# Antibody substitutions against a putative Se/S carrier protein-like domain

The target, a putative Se/S carrier protein-like domain-containing protein from Bacillota: MREFFVAFRSRAEAVRFYEDLSSYAISCKLINTPSSAKVGCGLSVKLFAKDMQQAKIVLQRGRYSSAIGFYYFGTNGSAIRL

The starting antibody Fv: VH: DVQLQESGPSLVKPSQTLSLTCSVTGDSSNLQGVSWIRKFPGNRLEYMGYVRVFDKAYYNPSLKSRISITRDTSKNQYYLDLNSVTTEDTATYYCANLAGVYWGQGTLVTVSA VL: DIVLTQSPATLSVTPGNSVSLSCRASQSIGGNAHWYQQKSHESPRLLIKAASIRESGIPSRFSGSGSGTDFTLSINSVETEDFGMYFCQQHVNKLLTFGGGTKLEIK

Predicted complex (target, then binder):
């Protein structure tokens, strides 16, 4: 099952997104943003691909101005921008 | 994945405070928060309230005057206090992660004189 | 306050047949309805989230539909392991409520 993550410039927005996803019964993980994403130190929210469309809706509705984008992990574990 | 387990008394007298603990173990990165839910005789479920890992608690309005949900992050434990109980509070009490995916086994609490 | 009304209260079915369970909200909850199964002596198990999305590990015979105020859980070709309680649940405006439940039992 493929996983992806959403990277944030704001730690507070990442935490809020992580908690807000619970309203949609989406279980997810708060992670340190992988250095391979090359977006600096920060937090990201990791979730399964099956939840990606709902996660996009939550992201849009919650006005997350610091959200950078969606990433998945390549075969070597490097973060790849979608 | 996160694991949750309820603990506390199985018998509480009317007018006392029911106090339960949810112990969180395993990989708590997907916890998001802790919910308390109870199942009455007759199989009705009631959502009592929740607390987010990094925010405040939210309560079912029908319980707001009597309920408190708190936490001790150093012990990775979450607490339910329900004041002034009556026999109508007899139920099986569950804790769950906020998304409702991982649940404790539940603990039966009987309120009886 | 949002009230979820489930019908029927009890549904008797012969294994192999298909059933539909209804959940109605007292006001619109968009697509934000979730379905749980609870068998005797077990904790609730998330089946369907956001009205129609199956949780991982849930058999394909379970499906959900609806939006606004009317939601349906469908079980195609009921199996003996499916008997138990079914609850709808919503989470809008930081308030969660459960429906009253439907008992699925063998006919």
């Amino acid at each position: 099952m493929r996983e992806f993550f959403v990277a944030f410039r704001s730690r507070a927005e990442a935490v809020r997104f992580y908690e807000d996803l619970s309203s949609y019964a989406i279980s997810c993980k708060l992670i340190n943003t992988p250095s391979s994403a090359k977006v600096g130190c920060g937090l990201s929210v990791k979730l399964f691909a099956k939840d990606m469309q709902q996660a996009k809706i939550v992201l849009q509705r919650g006005r997350y101005s610091s959200a950078i984008g969606f990433y998945y992990f390549g075969t070597n574990g490097s973060a790849i921008r979608l | 994945d996160v694991q949750l387990q309820e603990s506390g008394p199985s018998l509480v007298k009317p007018s006392q405070t029911l106090s339960l603990t949810c112990s969180v173990t395993g990989d708590s990165s997907n916890l998001q928060g802790v919910s308390w839910i109870r199942k009455f005789p007759g199989n009705r479920l009631e959502y009592m309230g929740y607390v987010r890992v990094f925010d405040k608690a939210y309560y079912n309005p029908s319980l707001k005057s009597r309920i408190s949900i708190t936490r001790d992050t150093s012990k990775n434990q979450y607490y339910l206090d329900l004041n002034s109980v009556t026999t109508e509070d007899t139920a099986t009490y569950y804790c769950a992660n906020l998304a409702g995916v991982y649940w404790g086994q539940g603990t039966l609490v009987t309120v009886s004189a | 306050d949002i009230v979820l009304t489930q019908s029927p209260a009890t549904l008797s079915v012969t294994p192999g047949n298909s059933v539909s369970l209804s959940c109605r909200a007292s006001q619109s909850i968009g697509g934000n309805a979730h379905w749980y199964q609870q068998k005797s002596h077990e904790s609730p198990r998330l089946l369907i989230k956001a009205a129609s999305i199956r949780e991982s590990g849930i058999p394909s015979r379970f499906s959900g539909s609806g939006s606004g105020t009317d939601f349906t859980l469908s079980i195609n070709s009921v199996e003996t392991e499916d008997f138990g309680m079914y609850f709808c649940q919503q989470h809008v405006n930081k308030l969660l409520t459960f429906g009253g439940g439907t008992k699925l039992e063998i006919k």

Residues marked HC or LC belong to the antibody's heavy or light chain, and all others to the target. Numbering is sequential along each chain.

The site runs from a helix carrying Tyr18 to Tyr24, through a loop, into a strand carrying Lys29 and Leu30. HC CDR-H1 and CDR-H2 cover Tyr18, Glu19 and the strand, while CDR-H3 meets Ser22 and the loop. The light chain covers the helix end and nearby Lys50 and Asp51.

Every structure and binding effect here is a computational judgment from a predicted interface, not a measurement. Each trial modifies the working design, the best so far, and is compared with it.

## Trial 1: HC serine 29 to glutamine, glutamine 32 to phenylalanine, phenylalanine 54 to arginine

The variant ranks far lower, with no reliable pose. HC Gln32 originally hydrogen-bonds to the backbone of Tyr18 and Ile26, which a phenylalanine side chain cannot do. Arginine also brings charge to where HC Phe54 meets nonpolar Val15 and Leu30.

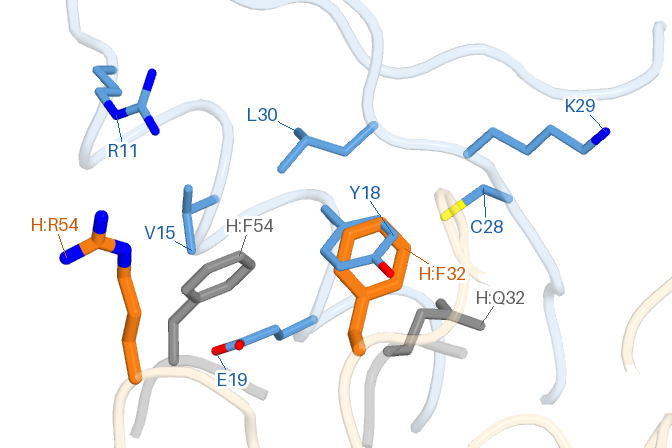
HC Phe32 and Arg54 near Tyr18 and Leu30, overlaid on the earlier pose, with old side chains gray, new ones orange and target residues blue. Each close-up shows one of several predicted models, with close polar atoms joined by dashes; a bond that most other predictions lack is treated as absent in the text.

## Trial 2: HC phenylalanine 54 to isoleucine; LC asparagine 32 to threonine, lysine 94 to arginine

This is a much poorer predicted binder, and its placement is uncertain. Isoleucine keeps HC 54 hydrophobic but changes its shape, while shorter threonine may miss the bond from LC Asn32 to the Ser23 backbone. LC Lys94 has no stable contact to lose.

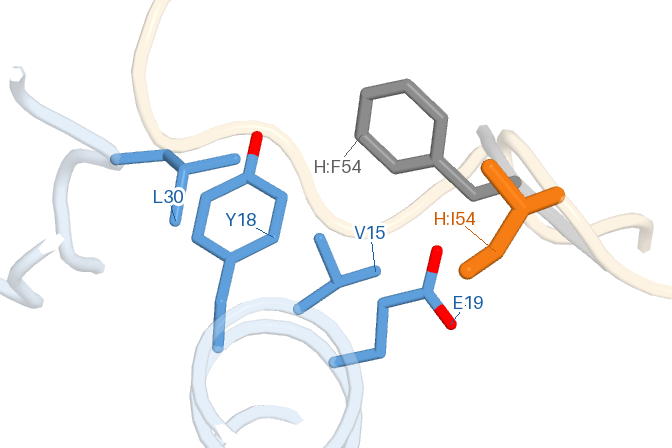
HC Ile54 near Val15 and Leu30, overlaid on the earlier pose.

## Trial 3: HC asparagine 30 to tyrosine; LC asparagine 32 to threonine, lysine 94 to arginine

The ranking is essentially unchanged. HC Asn30 touches only Lys29, whereas tyrosine adds Cys28 and Phe48 and hydrogen-bonds to Glu3 and Ser27. LC Thr32 stays against Tyr24 but loses the Ser23 bond, so gains and losses may cancel. Trial 2 shares both LC substitutions, which casts suspicion on its HC Ile54.

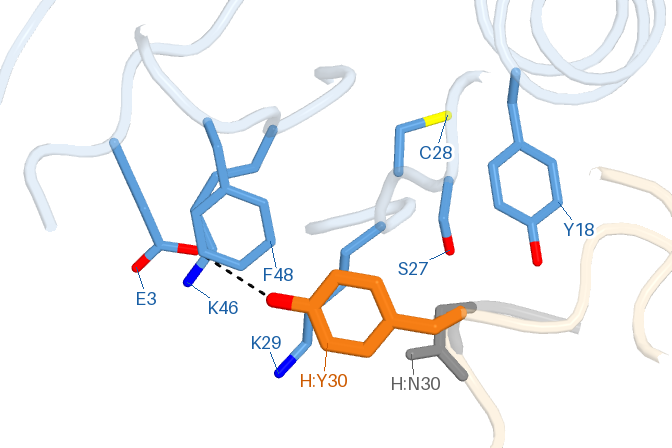
HC Tyr30 with Glu3, Lys29 and Phe48.

## Trial 4: HC arginine 52 to asparagine, valine 101 to tryptophan; LC histidine 34 to leucine

The design ranks far lower and finds no dependable pose. Asparagine cannot replace the salt bridges from HC Arg52 to Glu19 and Asp20, nor leucine the bond from LC His34 to the Ser23 backbone. Tryptophan may also crowd Ser27.

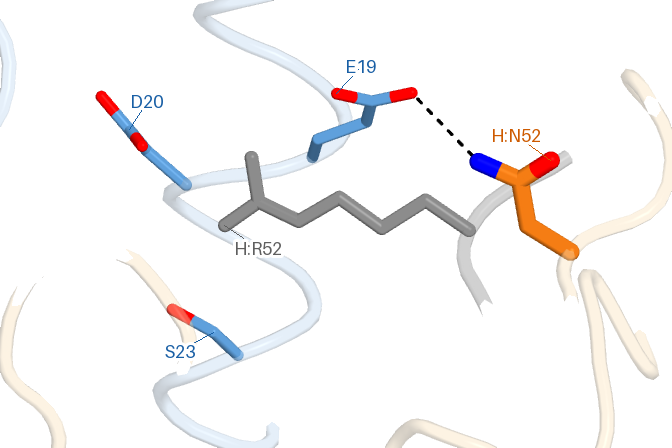
HC Asn52 with Glu19, Asp20 and Ser23.

## Trial 5: HC phenylalanine 54 to histidine; LC asparagine 32 to glutamine, lysine 49 to histidine

Predicted binding is much poorer, and the pose is unresolved. Histidine makes HC 54 more polar and probably cannot sustain the salt bridge from framework residue LC Lys49 to Asp51. Glutamine lengthens the amide that reaches Ser23.

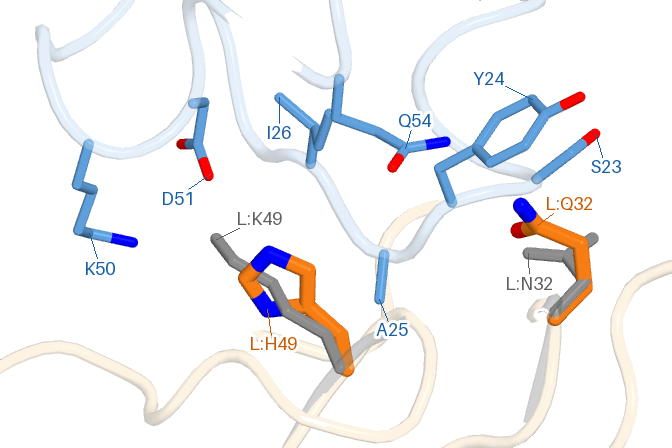
LC His49 and Gln32 near Asp51 and Ser23, overlaid on the earlier pose.

## Trial 6: HC arginine 52 to asparagine; LC alanine 50 to aspartate, arginine 54 to tyrosine

This combination ranks far lower, without a trustworthy pose. The original LC residues only graze Gln54 and Lys50. Losing HC Arg52's charge beside Glu19 and Asp20, as in trial 4, is a plausible cause, though it is never tested alone.

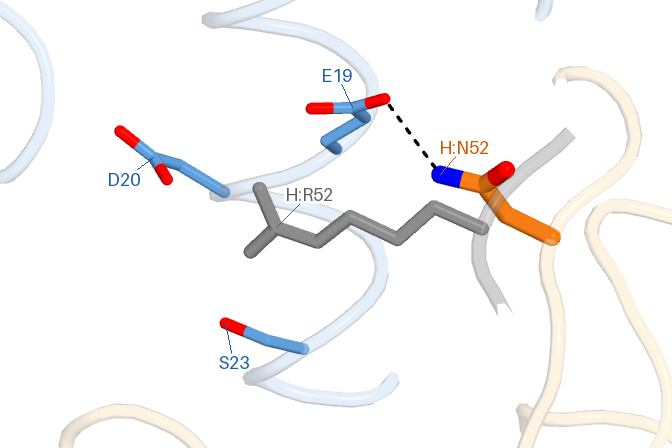
HC Asn52 beside Glu19 and Asp20.

## Trial 7: HC asparagine 30 to tyrosine; LC asparagine 32 to threonine, leucine 95 to arginine

The variant ranks about level. HC Tyr30 adds Cys28 to the Lys29 contact, this time without bonding to Glu3. LC Thr32 again gives up the Ser23 bond, and neither residue at LC 95 engages the target steadily.

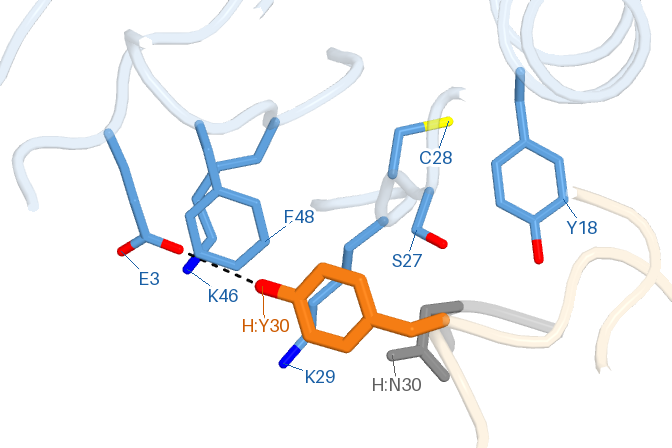
HC Tyr30 with Cys28 and Lys29.

## Trial 8: HC aspartate 27 to valine; LC lysine 49 to asparagine, serine 56 to alanine

The result is a far poorer predicted binder with no settled pose. Two salt bridges become impossible: HC Asp27 to Lys29 and LC Lys49 to Asp51. Their combined loss seems a likelier cause than trimming peripheral LC Ser56.

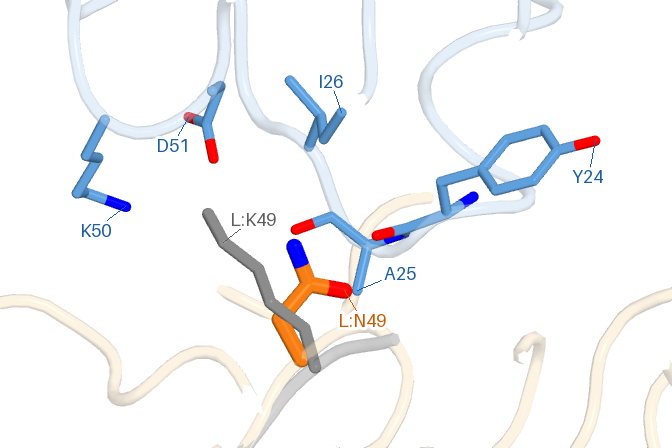
LC Asn49 near Ala25 and Asp51, overlaid on the earlier pose.

## Trial 9: HC serine 29 to threonine, asparagine 30 to tyrosine, valine 101 to arginine

The ranking falls sharply. HC Thr29 keeps the backbone bond to Tyr18 but leaves Lys29, and HC Arg101 only brushes Ser27, where valine fits closely. HC Tyr30 contacts Cys28 and Lys29 as in trial 7, so its companions are the likelier liabilities.

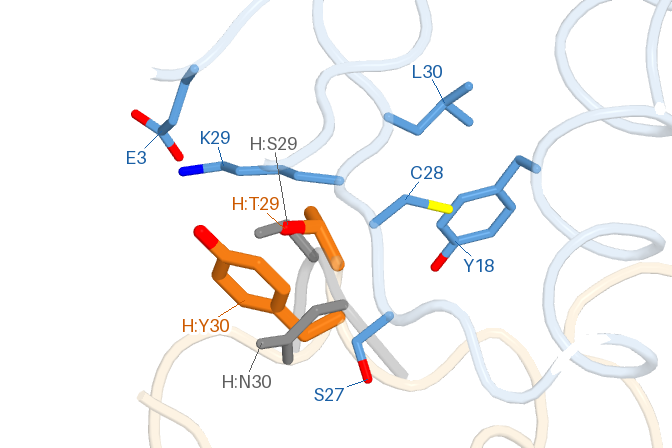
HC Tyr30 and Thr29 with Tyr18, Cys28 and Lys29.

## Trial 10: HC phenylalanine 54 to tyrosine, alanine 99 to methionine; LC serine 56 to alanine

This variant ranks much lower and cannot be placed reliably. HC Ala99 nestles against Ser22, Ala25 and Ser27, where methionine may not fit. Tyrosine also adds a hydroxyl near nonpolar Val15 and Leu30.

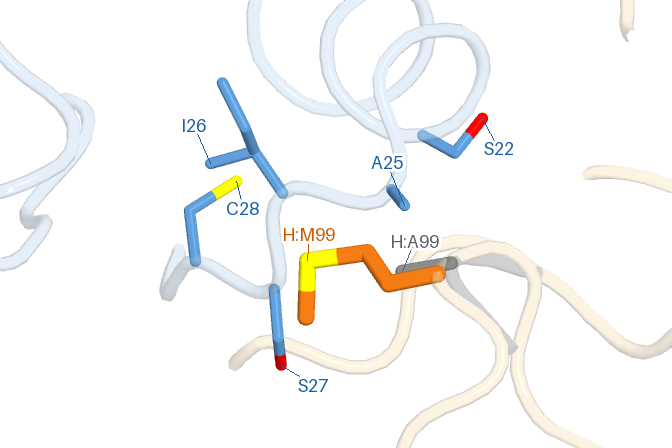
HC Met99 near Ser22, Ala25 and Ser27, overlaid on the earlier pose.

## Trial 11: HC serine 28 to arginine, phenylalanine 54 to leucine; LC lysine 49 to arginine

Predicted binding is far poorer. HC Leu54 keeps Val15 but no longer rests on Glu19 or Leu30. LC Arg49 preserves lysine's contacts, although LC Glu55 loses its salt bridge to Lys50. HC 28 remains marginal. Either loss could contribute.

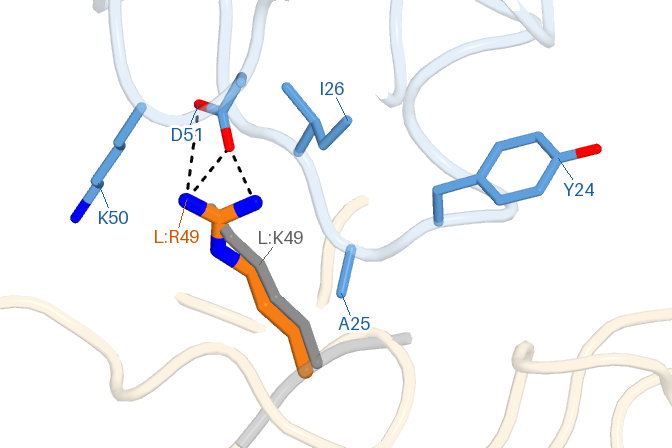
LC Arg49 with Ala25, Lys50 and Asp51.

## Trial 12: HC asparagine 30 to tyrosine, aspartate 55 to glycine; LC asparagine 32 to threonine

The variant ranks higher and becomes the working design. HC Tyr30 bonds to Glu3 and lies along Ser27 to Lys29, while LC Thr32 keeps Tyr24. Glycine removes the negative charge that HC Asp55 holds near Glu19. Because the other two substitutions appear in the level trials 3 and 7, relieving this repulsion plausibly makes the difference. HC Asn97 also gains a bond to Ser27, while HC Arg52 loses its bridge to Asp20.

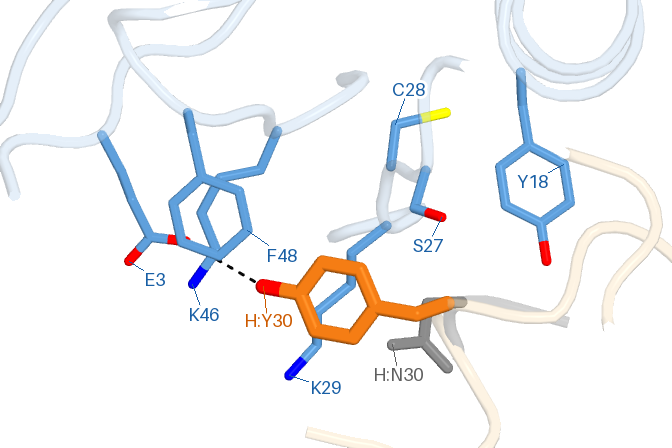
HC Tyr30 with Glu3, Ser27, Cys28 and Lys29.

## Trial 13: HC aspartate 27 to serine, phenylalanine 54 to lysine, tyrosine 102 to isoleucine

This is a poorer predicted binder. None of the new residues holds a steady contact, so HC 27 loses its salt bridge to Lys29 and HC 54 leaves Val15, Tyr18 and Leu30. Charged lysine probably suits that hydrophobic patch badly. HC Tyr102 has only a glancing contact to lose.

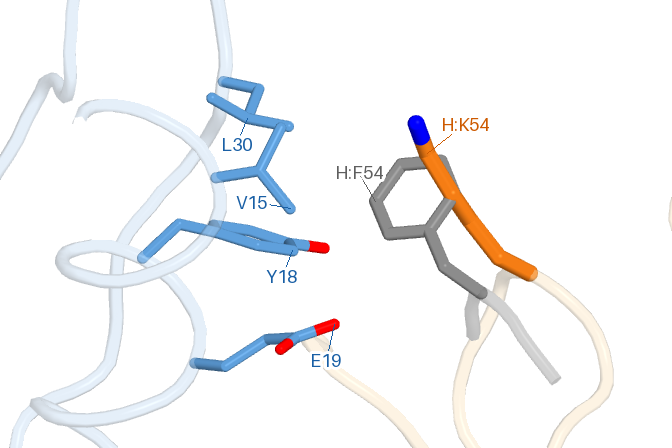
HC Lys54 with Val15, Tyr18 and Leu30.

## Trial 14: HC leucine 98 to glutamine, alanine 99 to valine; LC lysine 49 to phenylalanine

The ranking barely moves, and the substitutions are not kept. Both HC positions leave Ser22, though HC Val99 retains Ala25. LC Phe49 also stays on Ala25, shedding both the attraction to Asp51 and the repulsion from Lys50. These may offset each other, and a new bond from HC Gln32 to Ser22 may help.

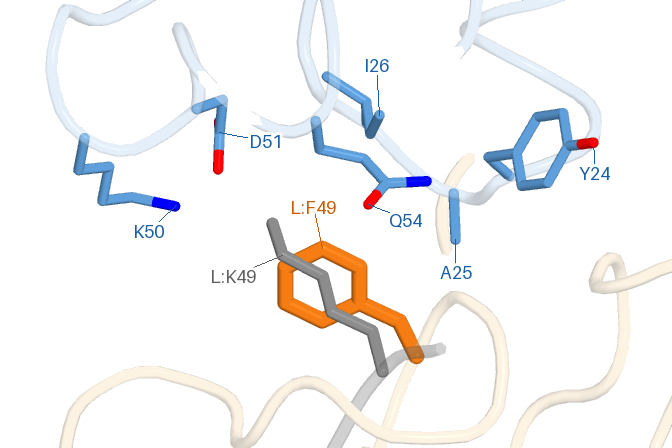
LC Phe49 with Ala25, Lys50 and Asp51.

## Trial 15: HC serine 29 to aspartate, leucine 31 to valine; LC glycine 31 to isoleucine

The variant is a better predicted binder and becomes the working design. HC Asp29 gives up serine's backbone bond to Tyr18 and takes over the Lys29 salt bridge from HC Asp27. LC Ile31 reaches Tyr24 and Arg61, where glycine offers no side chain, and HC 31 remains peripheral. The relocated charge and added packing could both contribute.

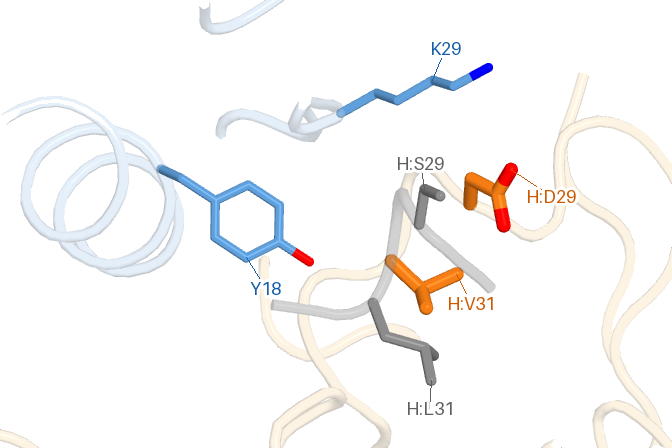
HC Asp29 and Val31 with Tyr18 and Lys29.

## Trial 16: HC tyrosine 58 to isoleucine; LC histidine 91 to phenylalanine, lysine 94 to arginine

This design ranks far lower. LC Phe91 still touches Ser22 and Ser23 but lacks histidine's hydrogen bond to the Ser22 backbone. HC Gln32 shifts from Tyr18 and Ile26 toward Leu30, and LC Arg94 gains a salt bridge to Glu19. The lost bonds may matter, as may an indirect effect of HC 58, which has no steady target contact.

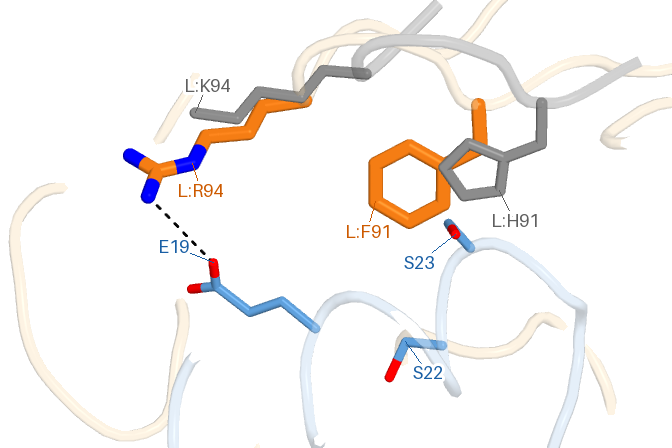
LC Phe91 and Arg94 with Glu19, Ser22 and Ser23.

## Trial 17: HC glycine 33 to alanine, phenylalanine 54 to isoleucine; LC lysine 94 to arginine

The variant ranks about the same and is not adopted. HC Ile54 keeps Leu30 and trades Tyr18 for Val15, while HC Ala33 picks up Tyr18 through packing and a backbone bond. This may explain why isoleucine is tolerated here, unlike in trial 2. The LC Arg94 bridge and HC Gln32 shift recur, so neither alone seems to explain trial 16.

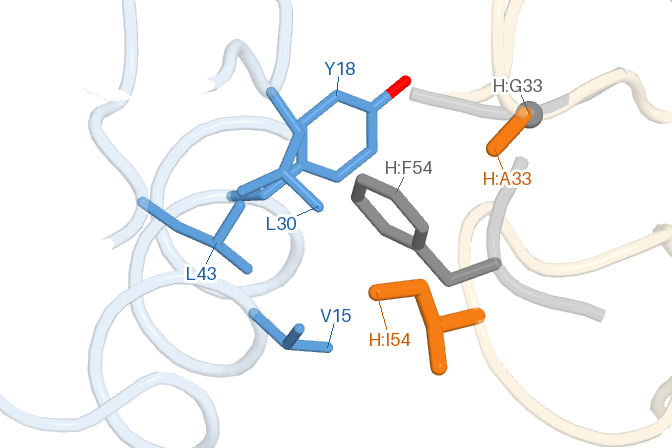
HC Ile54 and Ala33 near Val15, Tyr18 and Leu30, with the earlier binder overlaid on the new pose.

## The final design

The best design, from trial 15, ranks far higher than the start and has a confidently predicted interface. It carries HC Asp29, Tyr30, Val31 and Gly55, with LC Ile31 and Thr32.

Its sequence: VH: DVQLQESGPSLVKPSQTLSLTCSVTGDSDYVQGVSWIRKFPGNRLEYMGYVRVFGKAYYNPSLKSRISITRDTSKNQYYLDLNSVTTEDTATYYCANLAGVYWGQGTLVTVSA VL: DIVLTQSPATLSVTPGNSVSLSCRASQSIGITAHWYQQKSHESPRLLIKAASIRESGIPSRFSGSGSGTDFTLSINSVETEDFGMYFCQQHVNKLLTFGGGTKLEIK

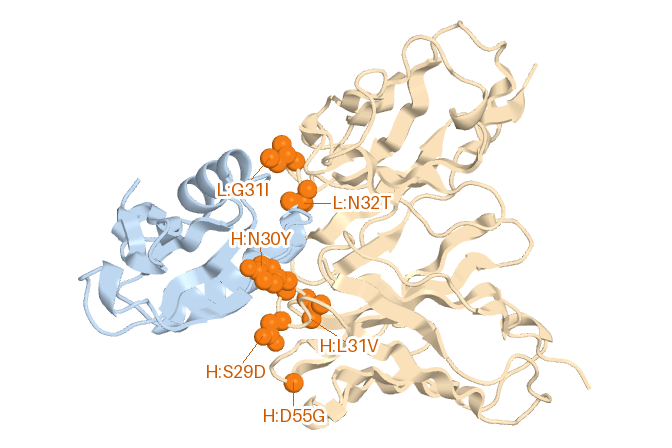
The final complex, with the target pale blue, the antibody pale orange and substituted side chains as orange spheres.

## What this target wants

Along the strand, the predictions favor an acidic partner for Lys29, here HC Asp29, and tyrosine at HC 30 reaching Glu3 and Phe48. Tyr18 and Leu30 suit a hydrophobic HC 54, most dependably phenylalanine. Beside Glu19, they favor keeping HC Arg52 and removing the acid at HC 55.

Around the helix end and loop, the favored designs hydrogen-bond to target backbone through HC Gln32, LC His34 and LC His91. They keep HC 99 small and cover Tyr24 with LC Ile31 and Thr32.

The predictions argue against charged or polar residues at HC 54, bulky ones at HC 99 or 101, and removing the LC His91 hydrogen bond. Because substitutions always come in groups, each preference remains an inference.